# Designing a minibinder against a Nonomuraea acyl-CoA thioesterase

Target, the thioesterase or possibly one domain of it: MVRFADIDSQGHVNNVRFLDYLEDARWGMLHVDPFKAGEVPFKGLVVSRHEIDYRRPLGYRAEPVRVETWVTEIRPVRFTLSYEIRDDEGLYVTAASVLVAYDVEREAPRRLTPDELAYLKRFA

Starting binder, 66 residues: MTPEEAIEIARRYAEENDIEPYKIEVRPADAGDPDRPEVILRIARRPPDPDDDDDRWTLYIFRFLL

The predicted pose of the binder on its target:
Amino acid sequence: MVRFADIDSQGHVNNVRFLDYLEDARWGMLHVDPFKAGEVPFKGLVVSRHEIDYRRPLGYRAEPVRVETWVTEIRPVRFTLSYEIRDDEGLYVTAASVLVAYDVEREAPRRLTPDELAYLKRFA
Amino acid sequence: MTPEEAIEIARRYAEENDIEPYKIEVRPADAGDPDRPEVILRIARRPPDPDDDDDRWTLYIFRFLL
């Protein structure tokens, strides 16, 4: 996709890095933490949409940045995660991802299970 | 700073803030520049038990140039 509006963005390389941070956060939230707790992890999810607003450039600094993630919408076969990337000085990124529950063997959407719904509701 | 020093900073931060470490990883700062590695340390805070109003899963990311 041609991006002349992106030419002056020094954060384009940083923009790719932010996508990595979002992925790290949702992987930890949806797969690593439930597995460590002995809970049933999500069986299959695909991301159907990302929305990302780059509000402030992020450089290197000694303080950590936080990727805060929560659930903003739950539907029978999909849900939305919302994200903020921030520190005590500012808000760098806001974002949302739509995830669709997916049956890998059938290669088709599936309903979220009761256990998956209960887990998501803890962050809603 | 050395990788060990960077890791210790992140561990101390996690201890002082009651955060469970998630993952600690050293990566190159840029693609194709192995002489300038960075430490990307990932620690996580998840919502506490049901009595807590905080509904956000939080990943902390440190970015140090070595």

The site centered on a target strand, Val65 to Trp70, which paired with the binder's third strand through backbone hydrogen bonds. Around it lay a helix bearing Arg17, Tyr21 and Asp24, a loop bearing Tyr60, and Phe123 near the chain's end.

All structures and outcomes were computed, and the verdicts reflect predicted interface quality without experimental support. Each candidate was made from, and compared with, the incumbent, the best binder so far. Substitutions were always in the binder.

## The paired strand and its flanks

The first candidate carried proline in place of Glu20, glutamate in place of Tyr22, lysine in place of Arg42 and alanine in place of Arg56. Predicted affinity fell sharply, and no reliable complex emerged. Arg56, just before the third strand, had formed salt bridges with target Glu68 and Glu84 and lain against Trp70, a reach alanine lacks.

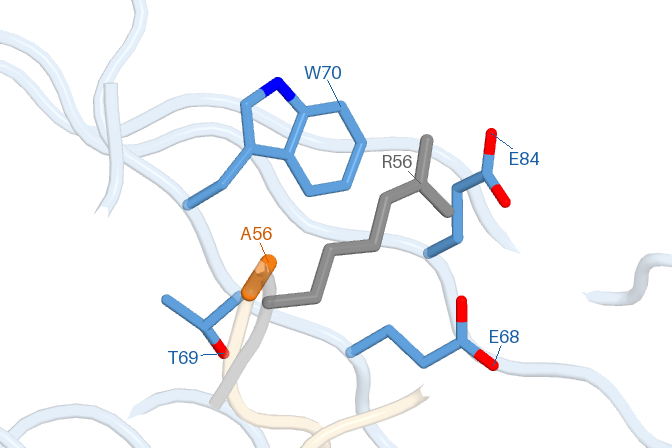
Alanine in place of Arg56, overlaid on the earlier pose near target Glu68, Trp70 and Glu84, with old side chains gray, new ones orange and the target blue. Only one of the repeated predictions is pictured each time, with dashes for its possible hydrogen bonds; the text goes by what most predictions agree on, which may be fewer bonds.

Aspartate in place of Glu38, methionine in place of Trp57, tyrosine in place of Leu59 and valine in place of Phe64 were together predicted to be harmful. The pose shifted, and Tyr59 took over much of Trp57's seat on target Ala25, Gly28 and Met29. The shorter Asp38 lost target Arg17 and Tyr60, while Val64 lost target Ala62.

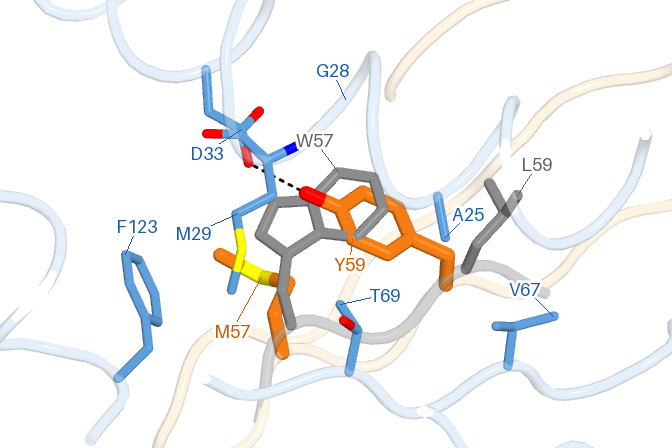
Tyrosine in place of Leu59 and methionine in place of Trp57, with target Ala25, Gly28, Met29 and Phe123.

With valine in place of Tyr22, lysine in place of Glu38, lysine in place of Arg46 and glycine in place of Arg56, the binder was far less likely to bind, by the model. Its placement was uncertain. Glycine could not supply Arg56's salt bridges, and lysine put a positive charge where second-strand Glu38 had paired with target Arg17.

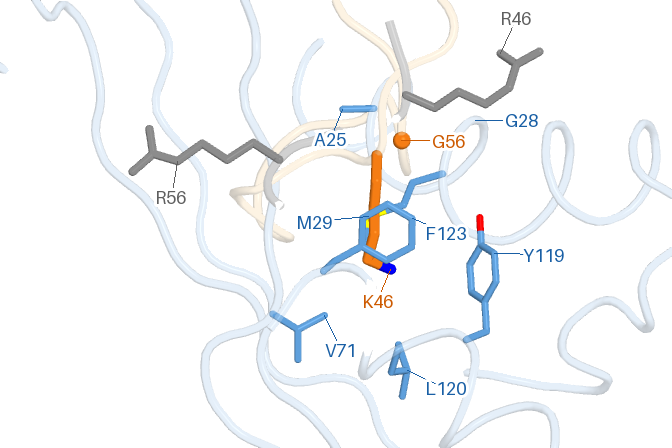
Glycine in place of Arg56 and lysine in place of Arg46, overlaid on the earlier pose, with target Gly28, Met29 and Phe123.

Arginine in place of Lys23, with alanine in place of Pro48, was predicted to be harmless. Arg23, on the first strand, gained a salt bridge to target Asp24, but binder Asp55 left target Phe123. The incumbent stayed.

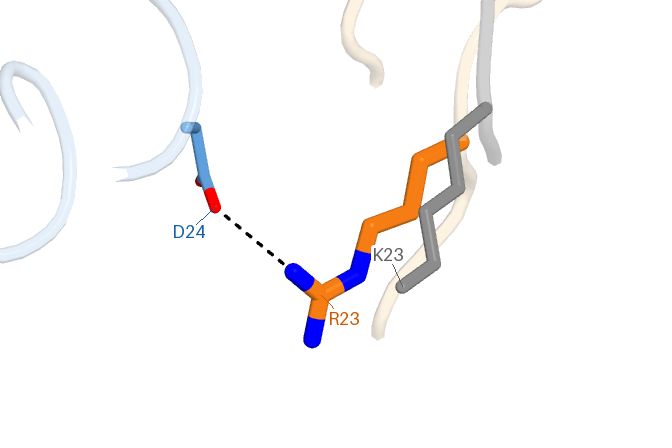
Arginine in place of Lys23, with target Asp24.

Next came glutamate in place of Arg42, methionine in place of Arg56, glutamine in place of Leu59 and alanine in place of Leu65. This candidate was far inferior by the score and had no dependable pose. Arg42 had paired with target Asp24, which glutamate would probably repel, and methionine offered no charge to the acids around position 56.

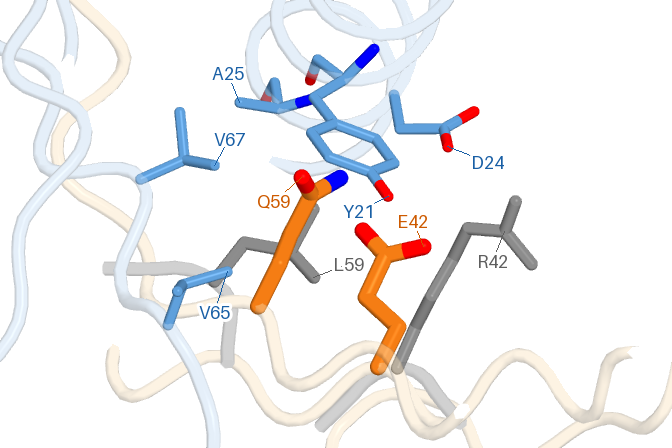
Glutamine in place of Leu59 and glutamate in place of Arg42, overlaid on the earlier pose near target Asp24, Ala25 and Val67.

Leucine in place of Ala29, alanine in place of Glu38, isoleucine in place of Pro48 and lysine in place of Tyr60 lowered predicted affinity steeply. The model could not place the binder securely. Binder Tyr60 had rested on target Pro64 and Arg66, where a lysine might meet charge repulsion.

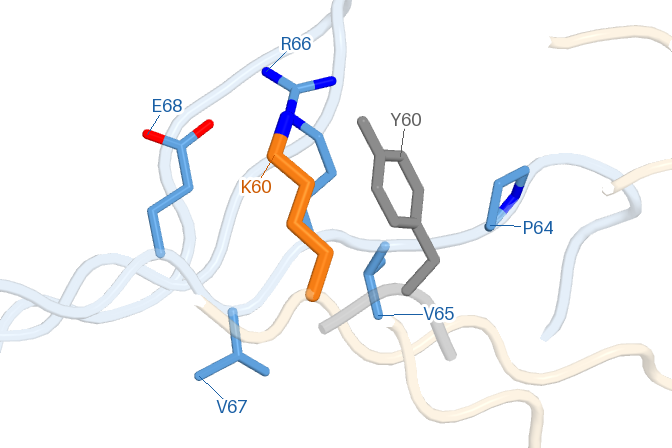
Lysine in place of Tyr60, overlaid on the earlier pose near target Pro64 and Arg66.

Asparagine in place of Ile40 and asparagine in place of Asp55 left predicted affinity about level. In its loop, Asn55 hydrogen-bonded to the backbone of target Phe123 and Ala124, while binder Glu38 lost its hydrogen bond to target Tyr60. Neither substitution was kept.

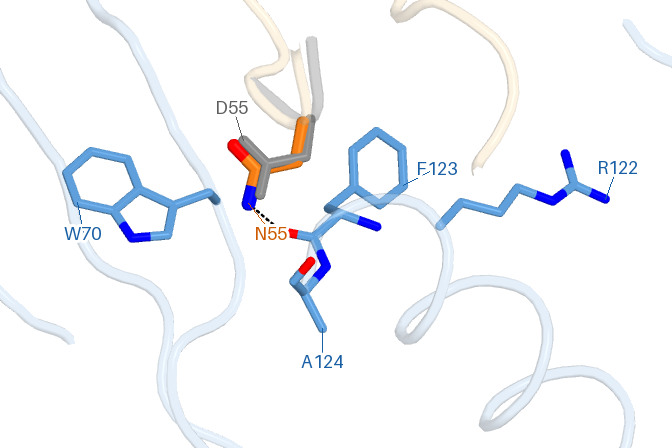
Asparagine in place of Asp55, with target Phe123 and Ala124.

A candidate with valine in place of Tyr13, phenylalanine in place of Asp55, tryptophan in place of Ile61 and tryptophan in place of Phe64 was predicted to be very harmful. No trustworthy pose resulted. Ile61, within the paired strand, had fitted against target Tyr21 and Val65, perhaps too snugly to admit a large ring.

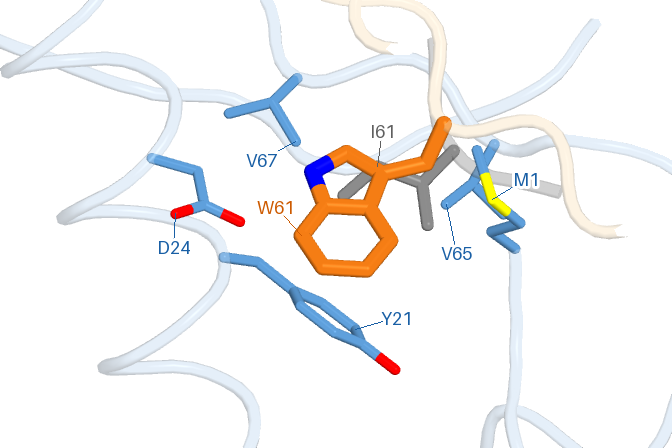
Tryptophan in place of Ile61, with target Tyr21, Val65 and Val67.

Leucine in place of Tyr13, with phenylalanine in place of Ile61, was inferior by the score. The pose was again uncertain. Crowding at 61 remained plausible, but so did loss of the helical Tyr13 ring from target Pro64.

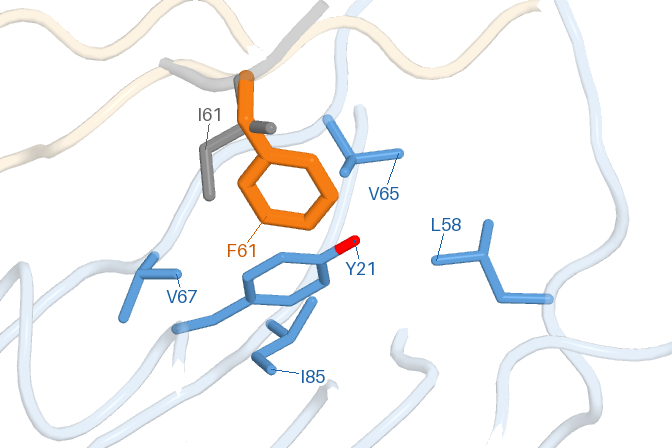
Phenylalanine in place of Ile61, with target Tyr21, Val65 and Val67.

Isoleucine in place of Arg27, valine in place of Pro47, leucine in place of Arg56 and leucine in place of Trp57 made binding much less likely, by the model. No convincing complex formed. Besides Arg56's charge, the binder gave up the Trp57 ring, which had covered target Gly28, Met29 and Phe123 and hydrogen-bonded to target Asp33.

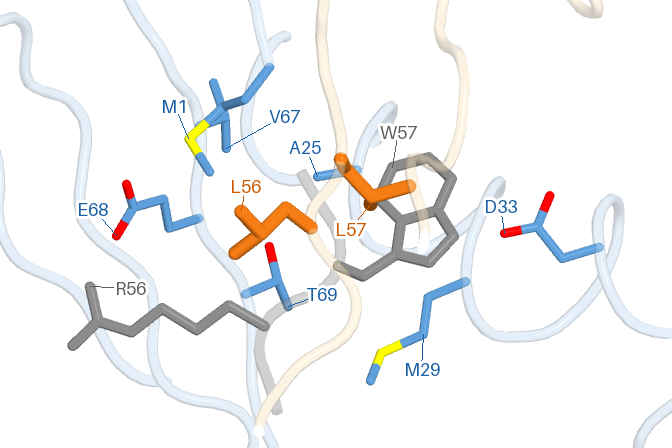
Leucine in place of both Trp57 and Arg56, with target Met29, Asp33 and Glu68.

With arginine in place of Glu20 and leucine in place of Arg56, predicted affinity again dropped sharply. The pose was unresolved. Because Glu20 had only grazed target Lys36, losing Arg56's salt bridges seemed the likelier cause, although this pair could not prove it.

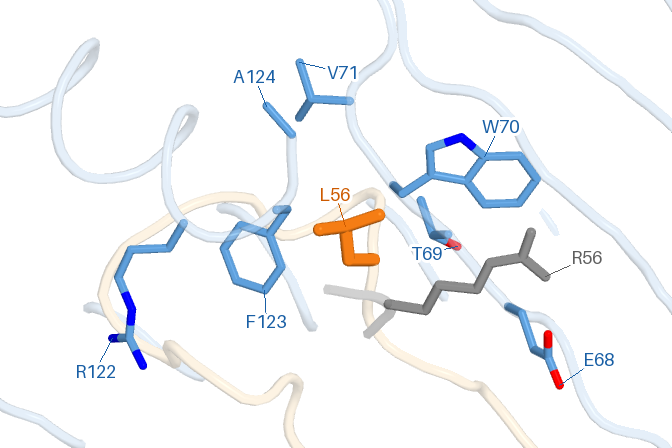
Leucine in place of Arg56, overlaid on the earlier pose near target Glu68 and Trp70.

## The helix face and its rim

Tryptophan in place of Tyr22, leucine in place of Arg36, tryptophan in place of Arg42 and tyrosine in place of Trp57 were predicted to be helpful, and all entered the new incumbent. In a shifted pose, Trp22 extended its coverage from target Gly28 and Val32 to Asp24 and Trp27. Tyr57 preserved most of Trp57's contacts, while Leu36 and Trp42 made no lasting ones. Broader aromatic packing may have outweighed the lost salt bridges of Glu38 and Arg42, but no substitution could be credited alone.

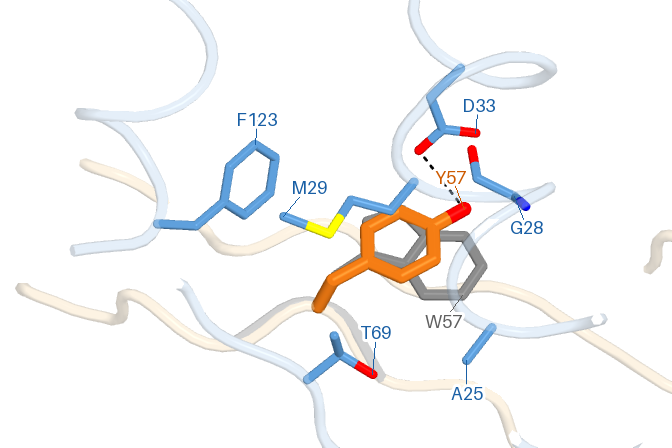
Tyrosine in place of Trp57, with target Gly28, Met29, Asp33 and Phe123.

Isoleucine in place of Tyr13, glutamine in place of Asp30, glutamate in place of Ala31 and glutamine in place of Asp55 gave a far inferior candidate by the score. Positions 13, 30 and 55 lost their contacts with target Pro64, Asn14 and Ala124, respectively. Binder Glu38 regained target Arg17, evidently without compensating.

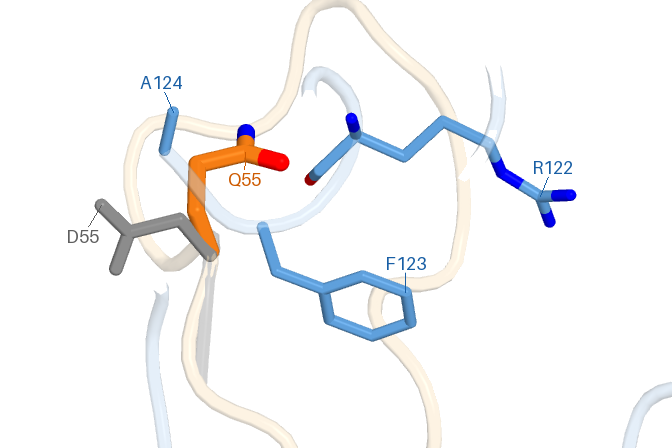
Glutamine in place of Asp55, with target Phe123 and Ala124.

Predicted affinity was then computed for phenylalanine in place of Met1, glutamine in place of Lys23, lysine in place of Arg27 and leucine in place of Arg45, and it fell. First-strand Lys23 and Arg27 had paired with target Asp24, and loop residue Arg45 with target Asp33. Those salt bridges vanished, suggesting that the acidic rim suited long, positive side chains.

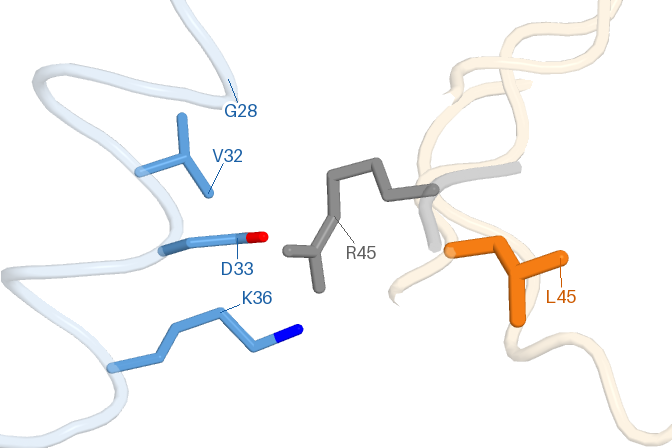
Leucine in place of Arg45, with target Val32, Asp33 and Lys36.

## The ends of the paired strand

Isoleucine in place of Pro37, with tryptophan in place of Arg63, made a binder more likely to bind, by the model, and it became the incumbent. Like the arginine, Trp63 lay against target Tyr21, Leu58, Tyr60 and Val65, but it also reached Val13 and formed backbone hydrogen bonding with Arg61. A large ring plausibly suited this hydrophobic patch better than a charge. Ile37 stayed off the target, though removing proline may have helped the second strand. The pose shifted, moving Trp22 from target Asp24, Trp27 and Gly28 toward Pro34.

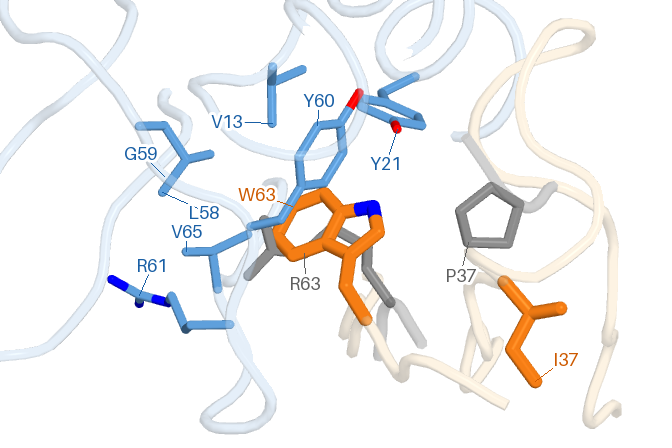
Tryptophan in place of Arg63 and isoleucine in place of Pro37, with target Val13, Tyr21, Leu58 and Tyr60.

Asparagine in place of Asp35 and lysine in place of Asp54, both in loops, were predicted to be harmless but were not retained. Lys54 reached target Ala124, while binder Arg46 left target Phe35.

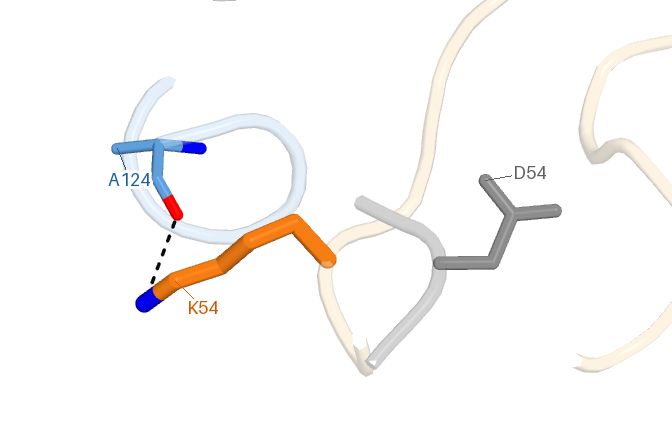
Lysine in place of Asp54, with target Ala124.

Arginine in place of Ala29 and tryptophan in place of Arg56 were predicted to be strongly harmful. Trp56 still touched target Glu68 but lost the salt bridges and the contact with Trp70. Arg29 hydrogen-bonded to target Tyr21 and Tyr60, yet brought its charge close to target Arg17. Either electrostatic change could have contributed.

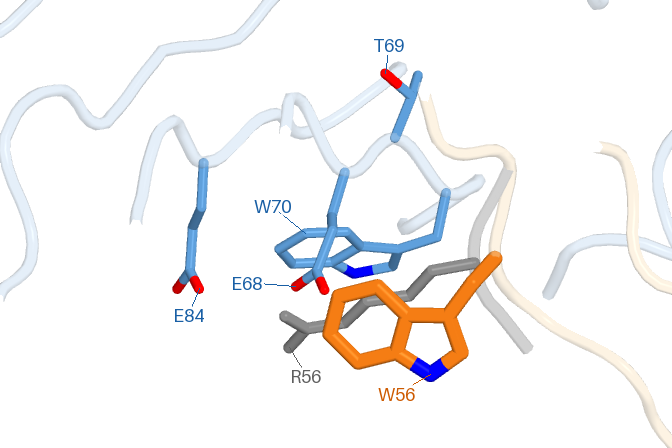
Tryptophan in place of Arg56, with target Glu68, Trp70 and Glu84.

With serine in place of Asp33 and glycine in place of Arg46, the score was essentially unchanged, and the incumbent stood. Gly46 traded packing on target Phe35 for a backbone hydrogen bond to target Asp33, so this loop's arginine appeared dispensable.

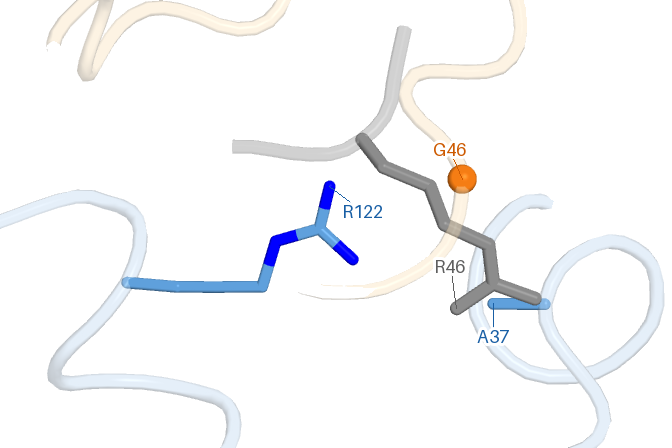
Glycine in place of Arg46, with the old binder overlaid on the new pose, near target Ala37 and Arg122.

Alanine in place of Gly32, glutamate in place of Asp55, arginine in place of Tyr57 and leucine in place of Phe62 caused a large fall in predicted affinity. Arg57 took over Arg56's target partners, and Leu62 assumed Ile61's backbone bond to target Val65, suggesting that the strand had slipped by one residue. Position 57 no longer covered target Gly28 and Met29, and Glu55 lost target Phe123.

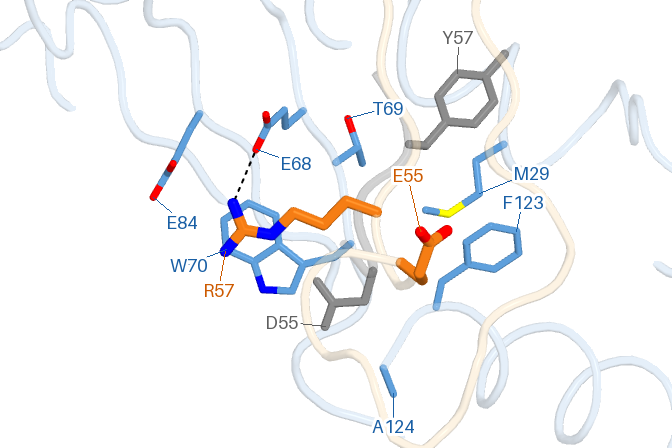
Arginine in place of Tyr57 and glutamate in place of Asp55, with target Met29, Glu68, Glu84 and Phe123.

## The complex as a whole

The best design was the incumbent carrying Trp22, Leu36, Ile37, Trp42, Tyr57 and Trp63. It was far superior to the start by the score, with a confidently predicted interface.

Final binder: MTPEEAIEIARRYAEENDIEPWKIEVRPADAGDPDLIEVILWIARRPPDPDDDDDRYTLYIFWFLL

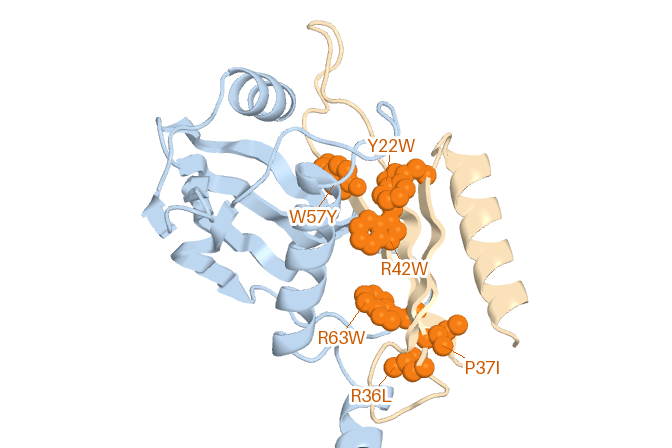
The final complex, with the target pale blue, the binder pale orange and side chains differing from the start as orange spheres.

The predictions favored a third strand held in register, with binder positions 57, 59 and 61 bonded to the backbone of target Thr69, Val67 and Val65. At one end they favored Arg56 beside target Glu68 and Glu84, followed by an aromatic residue over Gly28, Met29 and Phe123. At the other, they favored Trp63 in the patch around target Tyr21, with aliphatic Leu59 and Ile61 in between.

Around this core, the preferred design had Tyr13, Tyr60 and Phe62 on target Pro64, Trp22 on Val32 and Pro34, Trp42 on Asp24, Trp27 and Gly28, and Leu36 on target Tyr60. Binder Arg27 and Glu38 paired with target Asp24 and Arg17, respectively, and a short polar residue at 55 met Phe123.

The predictions argued against replacing Arg56 or Tyr13, putting a ring at 61, removing the ring at 57, or adding positive charge near target Arg17. Because every candidate combined substitutions, these preferences remained inferences.